The target was a helix-turn-helix transcriptional regulator from Paenibacillaceae: MLSKLRQLRLQKGISQTYISKRLGFKHPSGYANIEMGRNRLSFEDAVIVADILGVEVSELQEDKVFFEQKLHVESKTSA

The starting design was a 90-residue minibinder: SPDEERDERLLIEFMKEMLNAIDRRIRRLRREGASKKAFRRAKREVLAALDRKKEELKKVVKNKEALDAVYRHIRELIVRAFDKIGRQAN

The two are predicted to dock like this:
Amino acid sequence: MLSKLRQLRLQKGISQTYISKRLGFKHPSGYANIEMGRNRLSFEDAVIVADILGVEVSELQEDKVFFEQKLHVESKTSA
Amino acid sequence: SPDEERDERLLIEFMKEMLNAIDRRIRRLRREGASKKAFRRAKREVLAALDRKKEELKKVVKNKEALDAVYRHIRELIVRAFDKIGRQAN
């Protein structure tokens, strides 16, 4: 199944290699692994990718669920 | 509990506001061709704004440990984003 990242990139005609280079990966597979879901898209990388794709960073981050889960874990541990 | 749900909403809004602010500031710096020095200055300004917002939230958020955890997380994201992207500056 294509990820939202892949769909946005293909719509713009942008290669995975170009984005990998912009993110500072040594190898073209660096970004490809993010699109396949093997690696997380960090916030600092999401800012760069969002700029390239012409979208807001919030469209690339599934982070509301992740942040909520992190917040609940931290809250329970602190209690 | 209602207090836990209220704190959660406040902290989610805090994180969202800060992440969007970081994104907008970095994009503007990049569009302007800002120098490495300008990125370092902006990083300090954003970190100061984060500290001020944390102090405001300390007055209304009951779970202080949760607030501190979110603060530390956002602070780490600011440092990582400004450092990584600032290294690409002129």
């Amino acid at each position: 199944m294509l990820s939202k990242l892949r769909q946005l990139r293909l719509q713009k005609g942008i290669s995975q290699t170009y984005i990998s280079k912009r993110l500072g990966f040594k190898h073209p597979s660096g970004y490809a692994n993010i699109e396949m879901g093997r690696n997380r898209l960090s916030f600092e990388d999401a800012v760069i990718v969002a700029d390239i794709l012409g979208v807001e960073v919030s469209e690339l981050q599934e982070d509301k669920v992740f942040f909520e889960q992190k917040l609940h874990v931290e809250s329970k541990t602190s209690a | 509990s209602p207090d836990e749900e209220r704190d959660e909403r406040l902290l989610i809004e805090f994180m969202k506001e800060m992440l969007n602010a970081i994104d907008r500031r970095i994009r503007r710096l990049r569009r302007e061709g800002a120098s490495k020095k300008a990125f370092r200055r902006a990083k300090r300004e954003v970190l100061a704004a984060l500290d001020r917002k944390k102090e405001e939230l300390k007055k209304v958020v009951k779970n202080k440990e949760a607030l501190d955890a979110v603060y530390r997380h956002i602070r780490e994201l600011i440092v990582r984003a400004f450092d990584k992207i600032g290294r690409q500056a002129n």

Binder helices 1 and 3 lay across a hydrophobic patch formed by target Phe43, Val47, Ile48, Val57 and Phe67, bordered by the acidic Glu44, Asp45, Asp51 and Glu56. All structures and changes in binding were computed, not measured. Each variant was compared with the parent sequence, meaning the best design up to that point.

Were the binder to take on p.Glu65Phe and p.Ile85Met, the predicted result would be a loss of binding. In helix 3, Glu65 had hydrogen-bonded to target Ser78, and Ile85 had rested against target Val47 and Ile48. The variant could not be placed reliably on the target, so contacts offered no explanation.

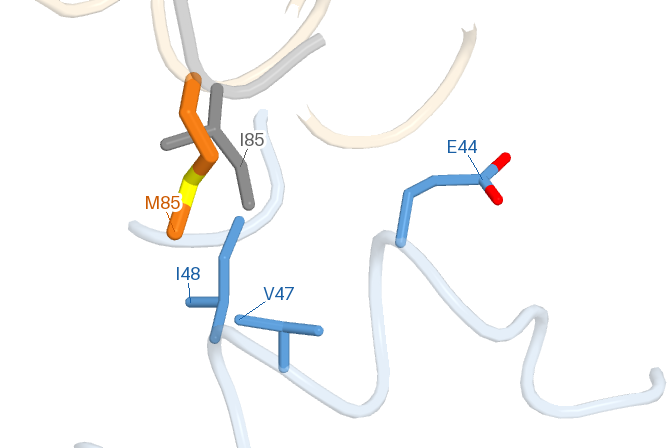
Close-up of p.Ile85Met, with the old side chain gray, the new one orange, and target Glu44, Val47 and Ile48 blue. Only one of the repeated predictions is pictured each time, with dashes for its possible hydrogen bonds; the text counts only contacts that most of the models share.

The modelled interface after p.Glu8Lys and p.Asp23Ser, both in helix 1, was plausibly more stable. Position 8 gave up its contact with target Leu71, whereas Ser23 kept target Val57 and added Val47. Nearby, binder Asn20 gained hydrogen bonds to the backbone of target Val57 and Ser58. Removing two carboxylates facing an acidic surface may have helped, although their contributions were not separated. Both substitutions entered the parent sequence.

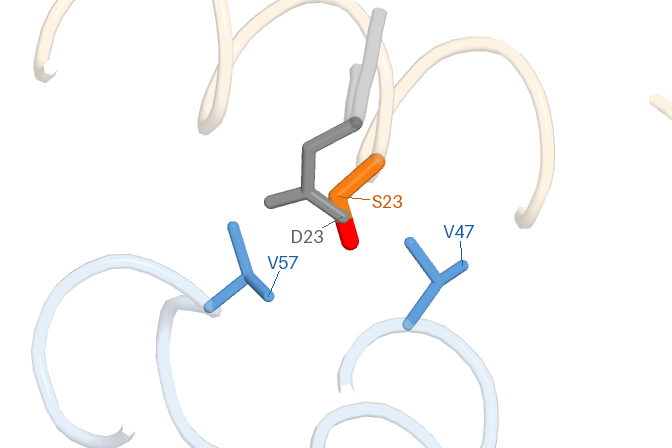
The p.Asp23Ser substitution beside target Val47 and Val57.

Under p.Asn20Asp and p.His73Gln, predicted binding was worse. Asp20 preserved the hydrogen bonds of the asparagine but brought a negative charge close to target Glu56. In helix 3, position 73 moved from target Phe66 to Lys70, and the binder shifted on the site. Charge repulsion was a reasonable explanation, though either substitution could have contributed.

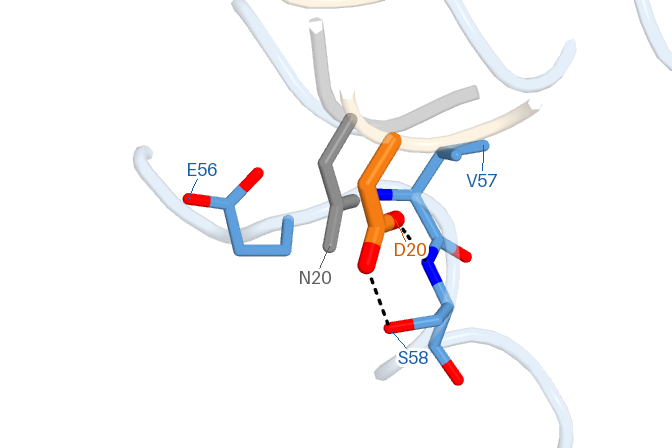
The p.Asn20Asp substitution with target Glu56, Val57 and Ser58.

Introducing p.Ser23Trp, p.Ala69Met and p.Val70Ile would be expected to weaken binding. Trp23 extended beyond target Val47 and Val57 to Ala50, Val55 and Glu56. In helix 3, Met69 reached target Lys70 and Glu74, while position 70 stayed on Phe67. However, binder Asn20 lost its hydrogen bond to target Val57 and binder Arg24 its salt bridge to target Glu56, suggesting that the bulky indole displaced useful polar interactions.

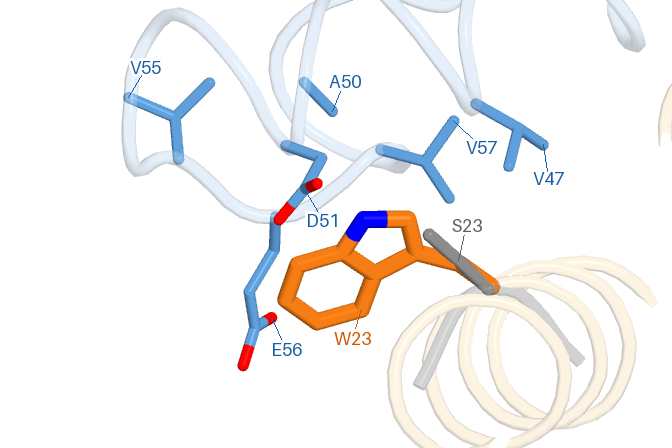
The p.Ser23Trp substitution among target Val47, Ala50, Val55, Glu56 and Val57.

After p.Leu19Ile, the computed interface was plausibly as stable as before. This helix 1 residue remained against target Phe43 and also touched Val57, Ser58 and Gln61. The extra contacts of an equally sized hydrophobic side chain brought no evident advantage, and the parent sequence kept leucine.

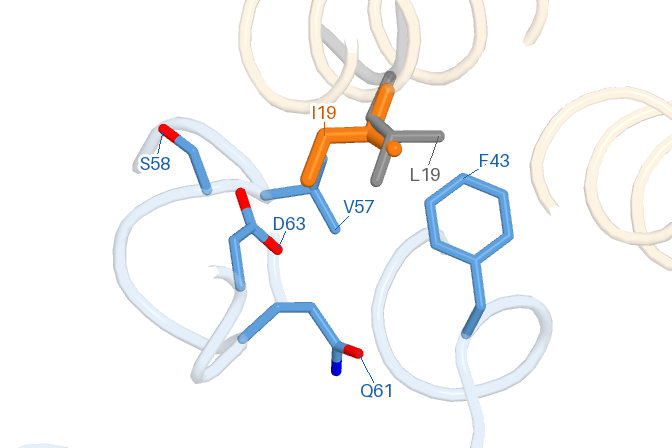
The p.Leu19Ile substitution with target Phe43, Val57, Ser58 and Gln61.

Under p.Ile22Leu, modelled binding was worse. Both isomers met target Phe43 from helix 1, but with leucine, binder Ser23 lost target Val47 and binder Val70 lost target Phe67, while binder His73 gained target Lys70. The shape of isoleucine may therefore have mattered for seating the surrounding residues.

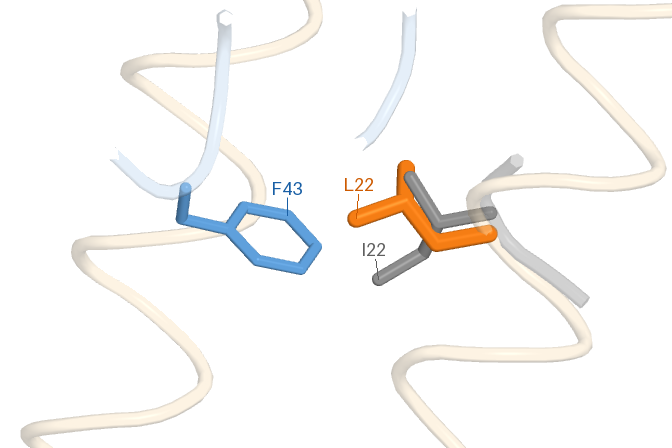
The p.Ile22Leu substitution beside target Phe43.

Were the binder to carry p.Leu19Phe and p.His73Gln, a loss of binding would be predicted. Phe19 contacted target Phe66 as well as Phe43, whereas position 73 left Phe66 and only grazed Lys70. Binder Leu11 and Val70 both parted from target Phe67, possibly leaving that ring less well covered. Both variants containing p.His73Gln had now fared worse, but neither isolated it.

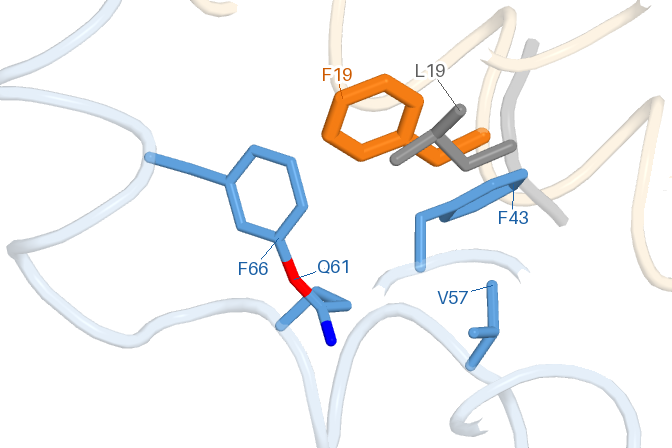
The p.Leu19Phe substitution with target Phe43, Val57, Gln61 and Phe66.

The predicted interface after p.Ile85Phe was plausibly more stable, and the substitution joined the parent sequence. The ring retained the contacts with target Val47 and Ile48 and reached Glu44, while elsewhere binder Lys16 gained a salt bridge to target Asp63 and binder Arg31 lost one to target Asp51. A hydrophobic side chain without the β-branch of isoleucine may have sat more comfortably at this end of helix 3.

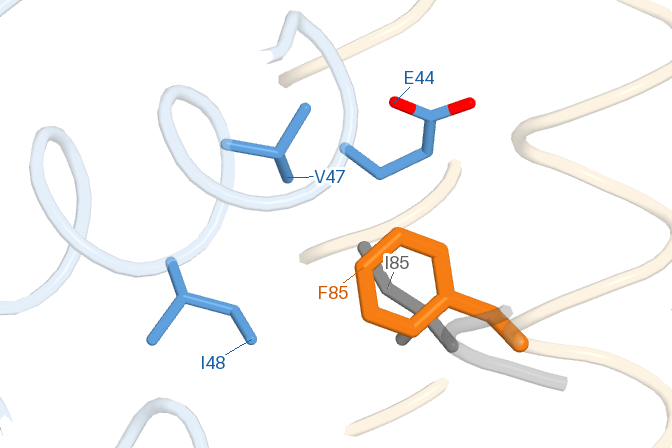
The p.Ile85Phe substitution against target Glu44, Val47 and Ile48.

Under p.Ile12Trp, p.Leu19Gln and p.Arg27Lys, all in helix 1, computed binding was better. Trp12 stayed on target Phe67 and exchanged Asp63 for Lys64, and Gln19 kept target Phe43 while adding Gln61. Lys27 still touched target Asp51 but lacked the arginine's salt bridge to it, its contact with Val47 and its hydrogen bond to the Val55 backbone. Broad packing by the indole may have outweighed these losses, although no single substitution could be credited. All three were carried forward.

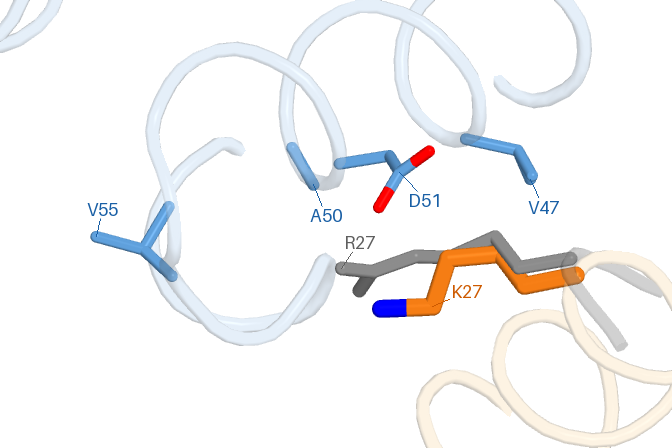
The p.Arg27Lys substitution with target Val47, Ala50, Asp51 and Val55.

Adding p.Asn20His, p.Arg24Ala and p.Phe85Tyr would be expected to reduce binding. His20 made a hydrogen bond to target Glu56 in place of those to Val57 and Ser58, and Ala24 could not maintain the salt bridge to Glu56. Tyr85 hydrogen-bonded to the backbone of target Glu44 but left Val47. The new bonds apparently failed to compensate for the interactions surrendered.

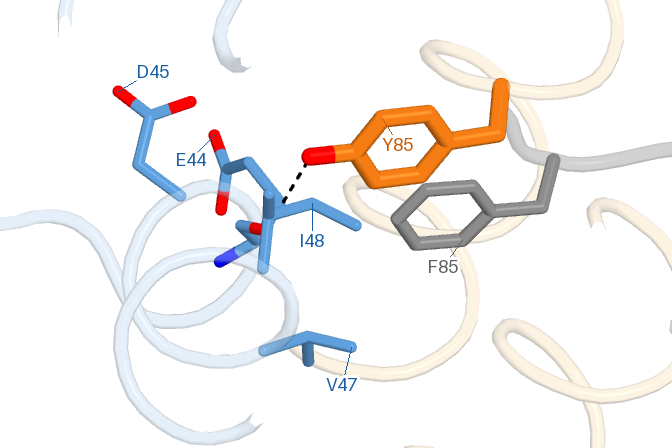
The p.Phe85Tyr substitution with target Glu44, Asp45, Val47 and Ile48.

After p.Ser23Leu and p.Phe85Ile, the modelled interface was plausibly far less stable. Leu23 added target Phe43 to its neighbours Val47 and Val57, while position 85 withdrew from target Glu44. Reversing a favorable substitution probably explained part of the decline, and a larger residue at position 23 may again have been poorly accommodated.

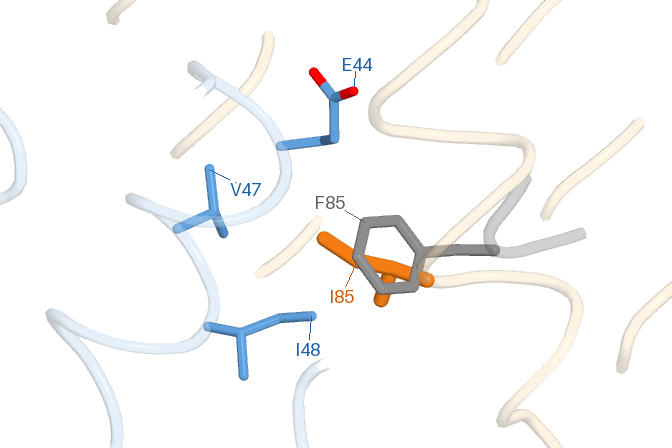
The p.Phe85Ile substitution against target Glu44, Val47 and Ile48.

Under p.Glu4Asp, p.Lys27Gly and p.Arg80Asn, predicted binding was essentially unaffected. Position 4 made no lasting target contact in either form, Gly27 lost target Asp51, and Asn80 in helix 3 merely brushed target Glu44, with which arginine had formed a salt bridge. These charged contacts seemed to contribute little, perhaps because water competed for them. The parent sequence was retained.

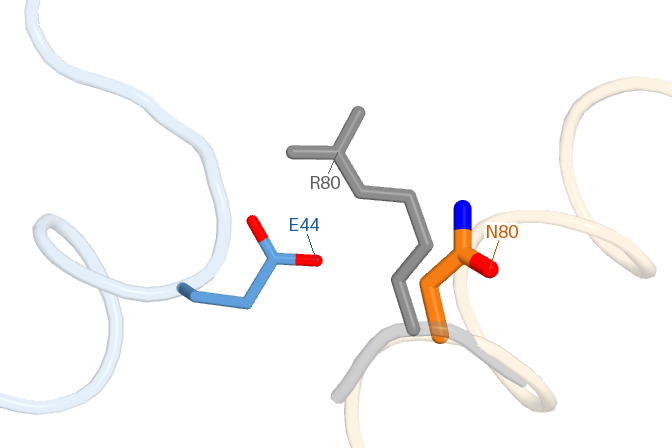
The p.Arg80Asn substitution beside target Glu44.

Were the binder to take on p.Phe85Trp, the computed result would be no appreciable change in binding. The indole kept target Glu44 and Ile48, traded Val47 for Leu23, and hydrogen-bonded to the Glu44 backbone. Gains and losses appeared to balance, and phenylalanine stayed.

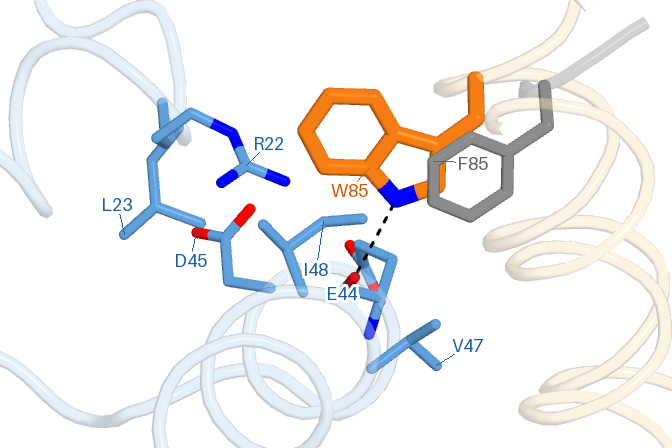
The p.Phe85Trp substitution among target Leu23, Glu44, Val47 and Ile48.

The predicted interface after p.Glu65Asp was plausibly as stable as before. In this background neither acid held a persistent contact with the target, consistent with the indifference to side-chain length. The substitution was not adopted.

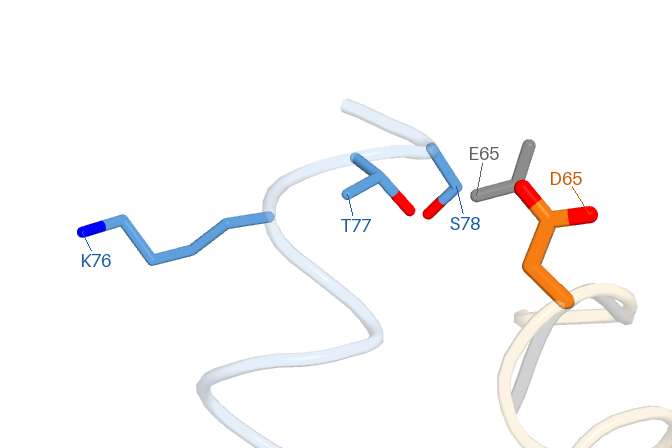
The p.Glu65Asp substitution with target Lys76, Thr77 and Ser78.

Under p.Asn20Leu, modelled binding was far worse. The asparagine had lain against target Glu56 and hydrogen-bonded to the backbone of Val57 and Ser58 and to the Ser58 side chain. Leucine, similar in size but lacking the amide, made none of these bonds and scarcely reached Glu56. This single substitution gave the clearest indication that the polar network anchored helix 1.

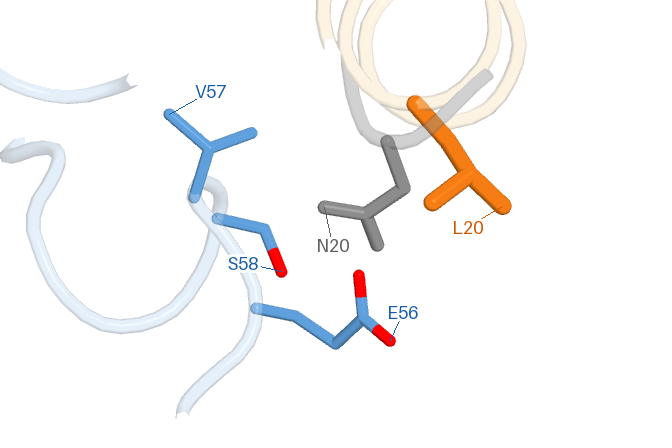
The p.Asn20Leu substitution with target Glu56, Val57 and Ser58.

Introducing p.Phe85Leu would be expected to leave binding about the same, so the parent sequence stood. Leu85 lost target Glu44 and contacted only Val47 and Ile48, as isoleucine had. An aromatic ring thus seemed unnecessary, and these contacts did not explain why leucine matched phenylalanine when isoleucine had not. The better helix-forming tendency of leucine was one possibility.

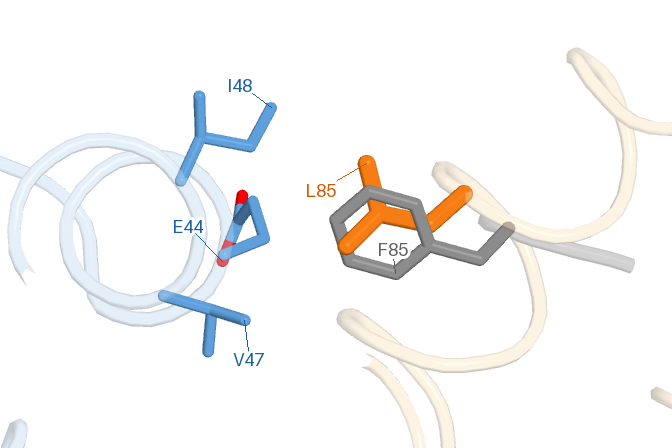
The p.Phe85Leu substitution against target Glu44, Val47 and Ile48.

The best design overall combined p.Glu8Lys, p.Ile12Trp, p.Leu19Gln, p.Asp23Ser, p.Arg27Lys and p.Ile85Phe. Its interface was modelled with confidence, and it was predicted to bind far better than the starting design: SPDEERDKRLLWEFMKEMQNAISRRIKRLRREGASKKAFRRAKREVLAALDRKKEELKKVVKNKEALDAVYRHIRELIVRAFDKFGRQAN

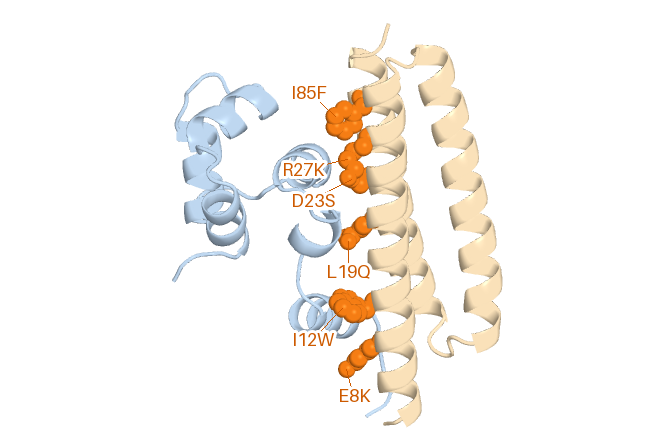
The final complex, with the target pale blue, the binder pale orange and side chains that differ from the start as orange spheres.

Taken together, the predictions favored a binder that covered the hydrophobic patch while hydrogen-bonding to the target backbone beside it. The strongest evidence supported Asn20 against target Val57 and Ser58, isoleucine over leucine at position 22 against target Phe43, and phenylalanine, tryptophan or leucine at position 85 near target Ile48. Combined substitutions more tentatively supported a small, neutral Ser23, Trp12 on target Phe67, Lys8, and an Arg24 salt bridge to target Glu56. Binder Leu11, Met15 and Val70 also covered target Phe67, and binder Leu77 and Ala81 covered target Phe43, although none was tested alone. Position 19 accommodated leucine, isoleucine or glutamine, and the charges at positions 27 and 80 appeared dispensable.

The predictions disfavored leucine at position 20 most clearly, along with isoleucine at position 85. Aspartate or histidine at position 20, bulky residues at position 23, Phe19 and Gln73 occurred only in poorer combinations and warranted caution. Enlarging a side chain to touch more of the target did not reliably improve predicted binding, particularly when neighbouring hydrogen bonds or the packing on target Phe67 were lost in exchange.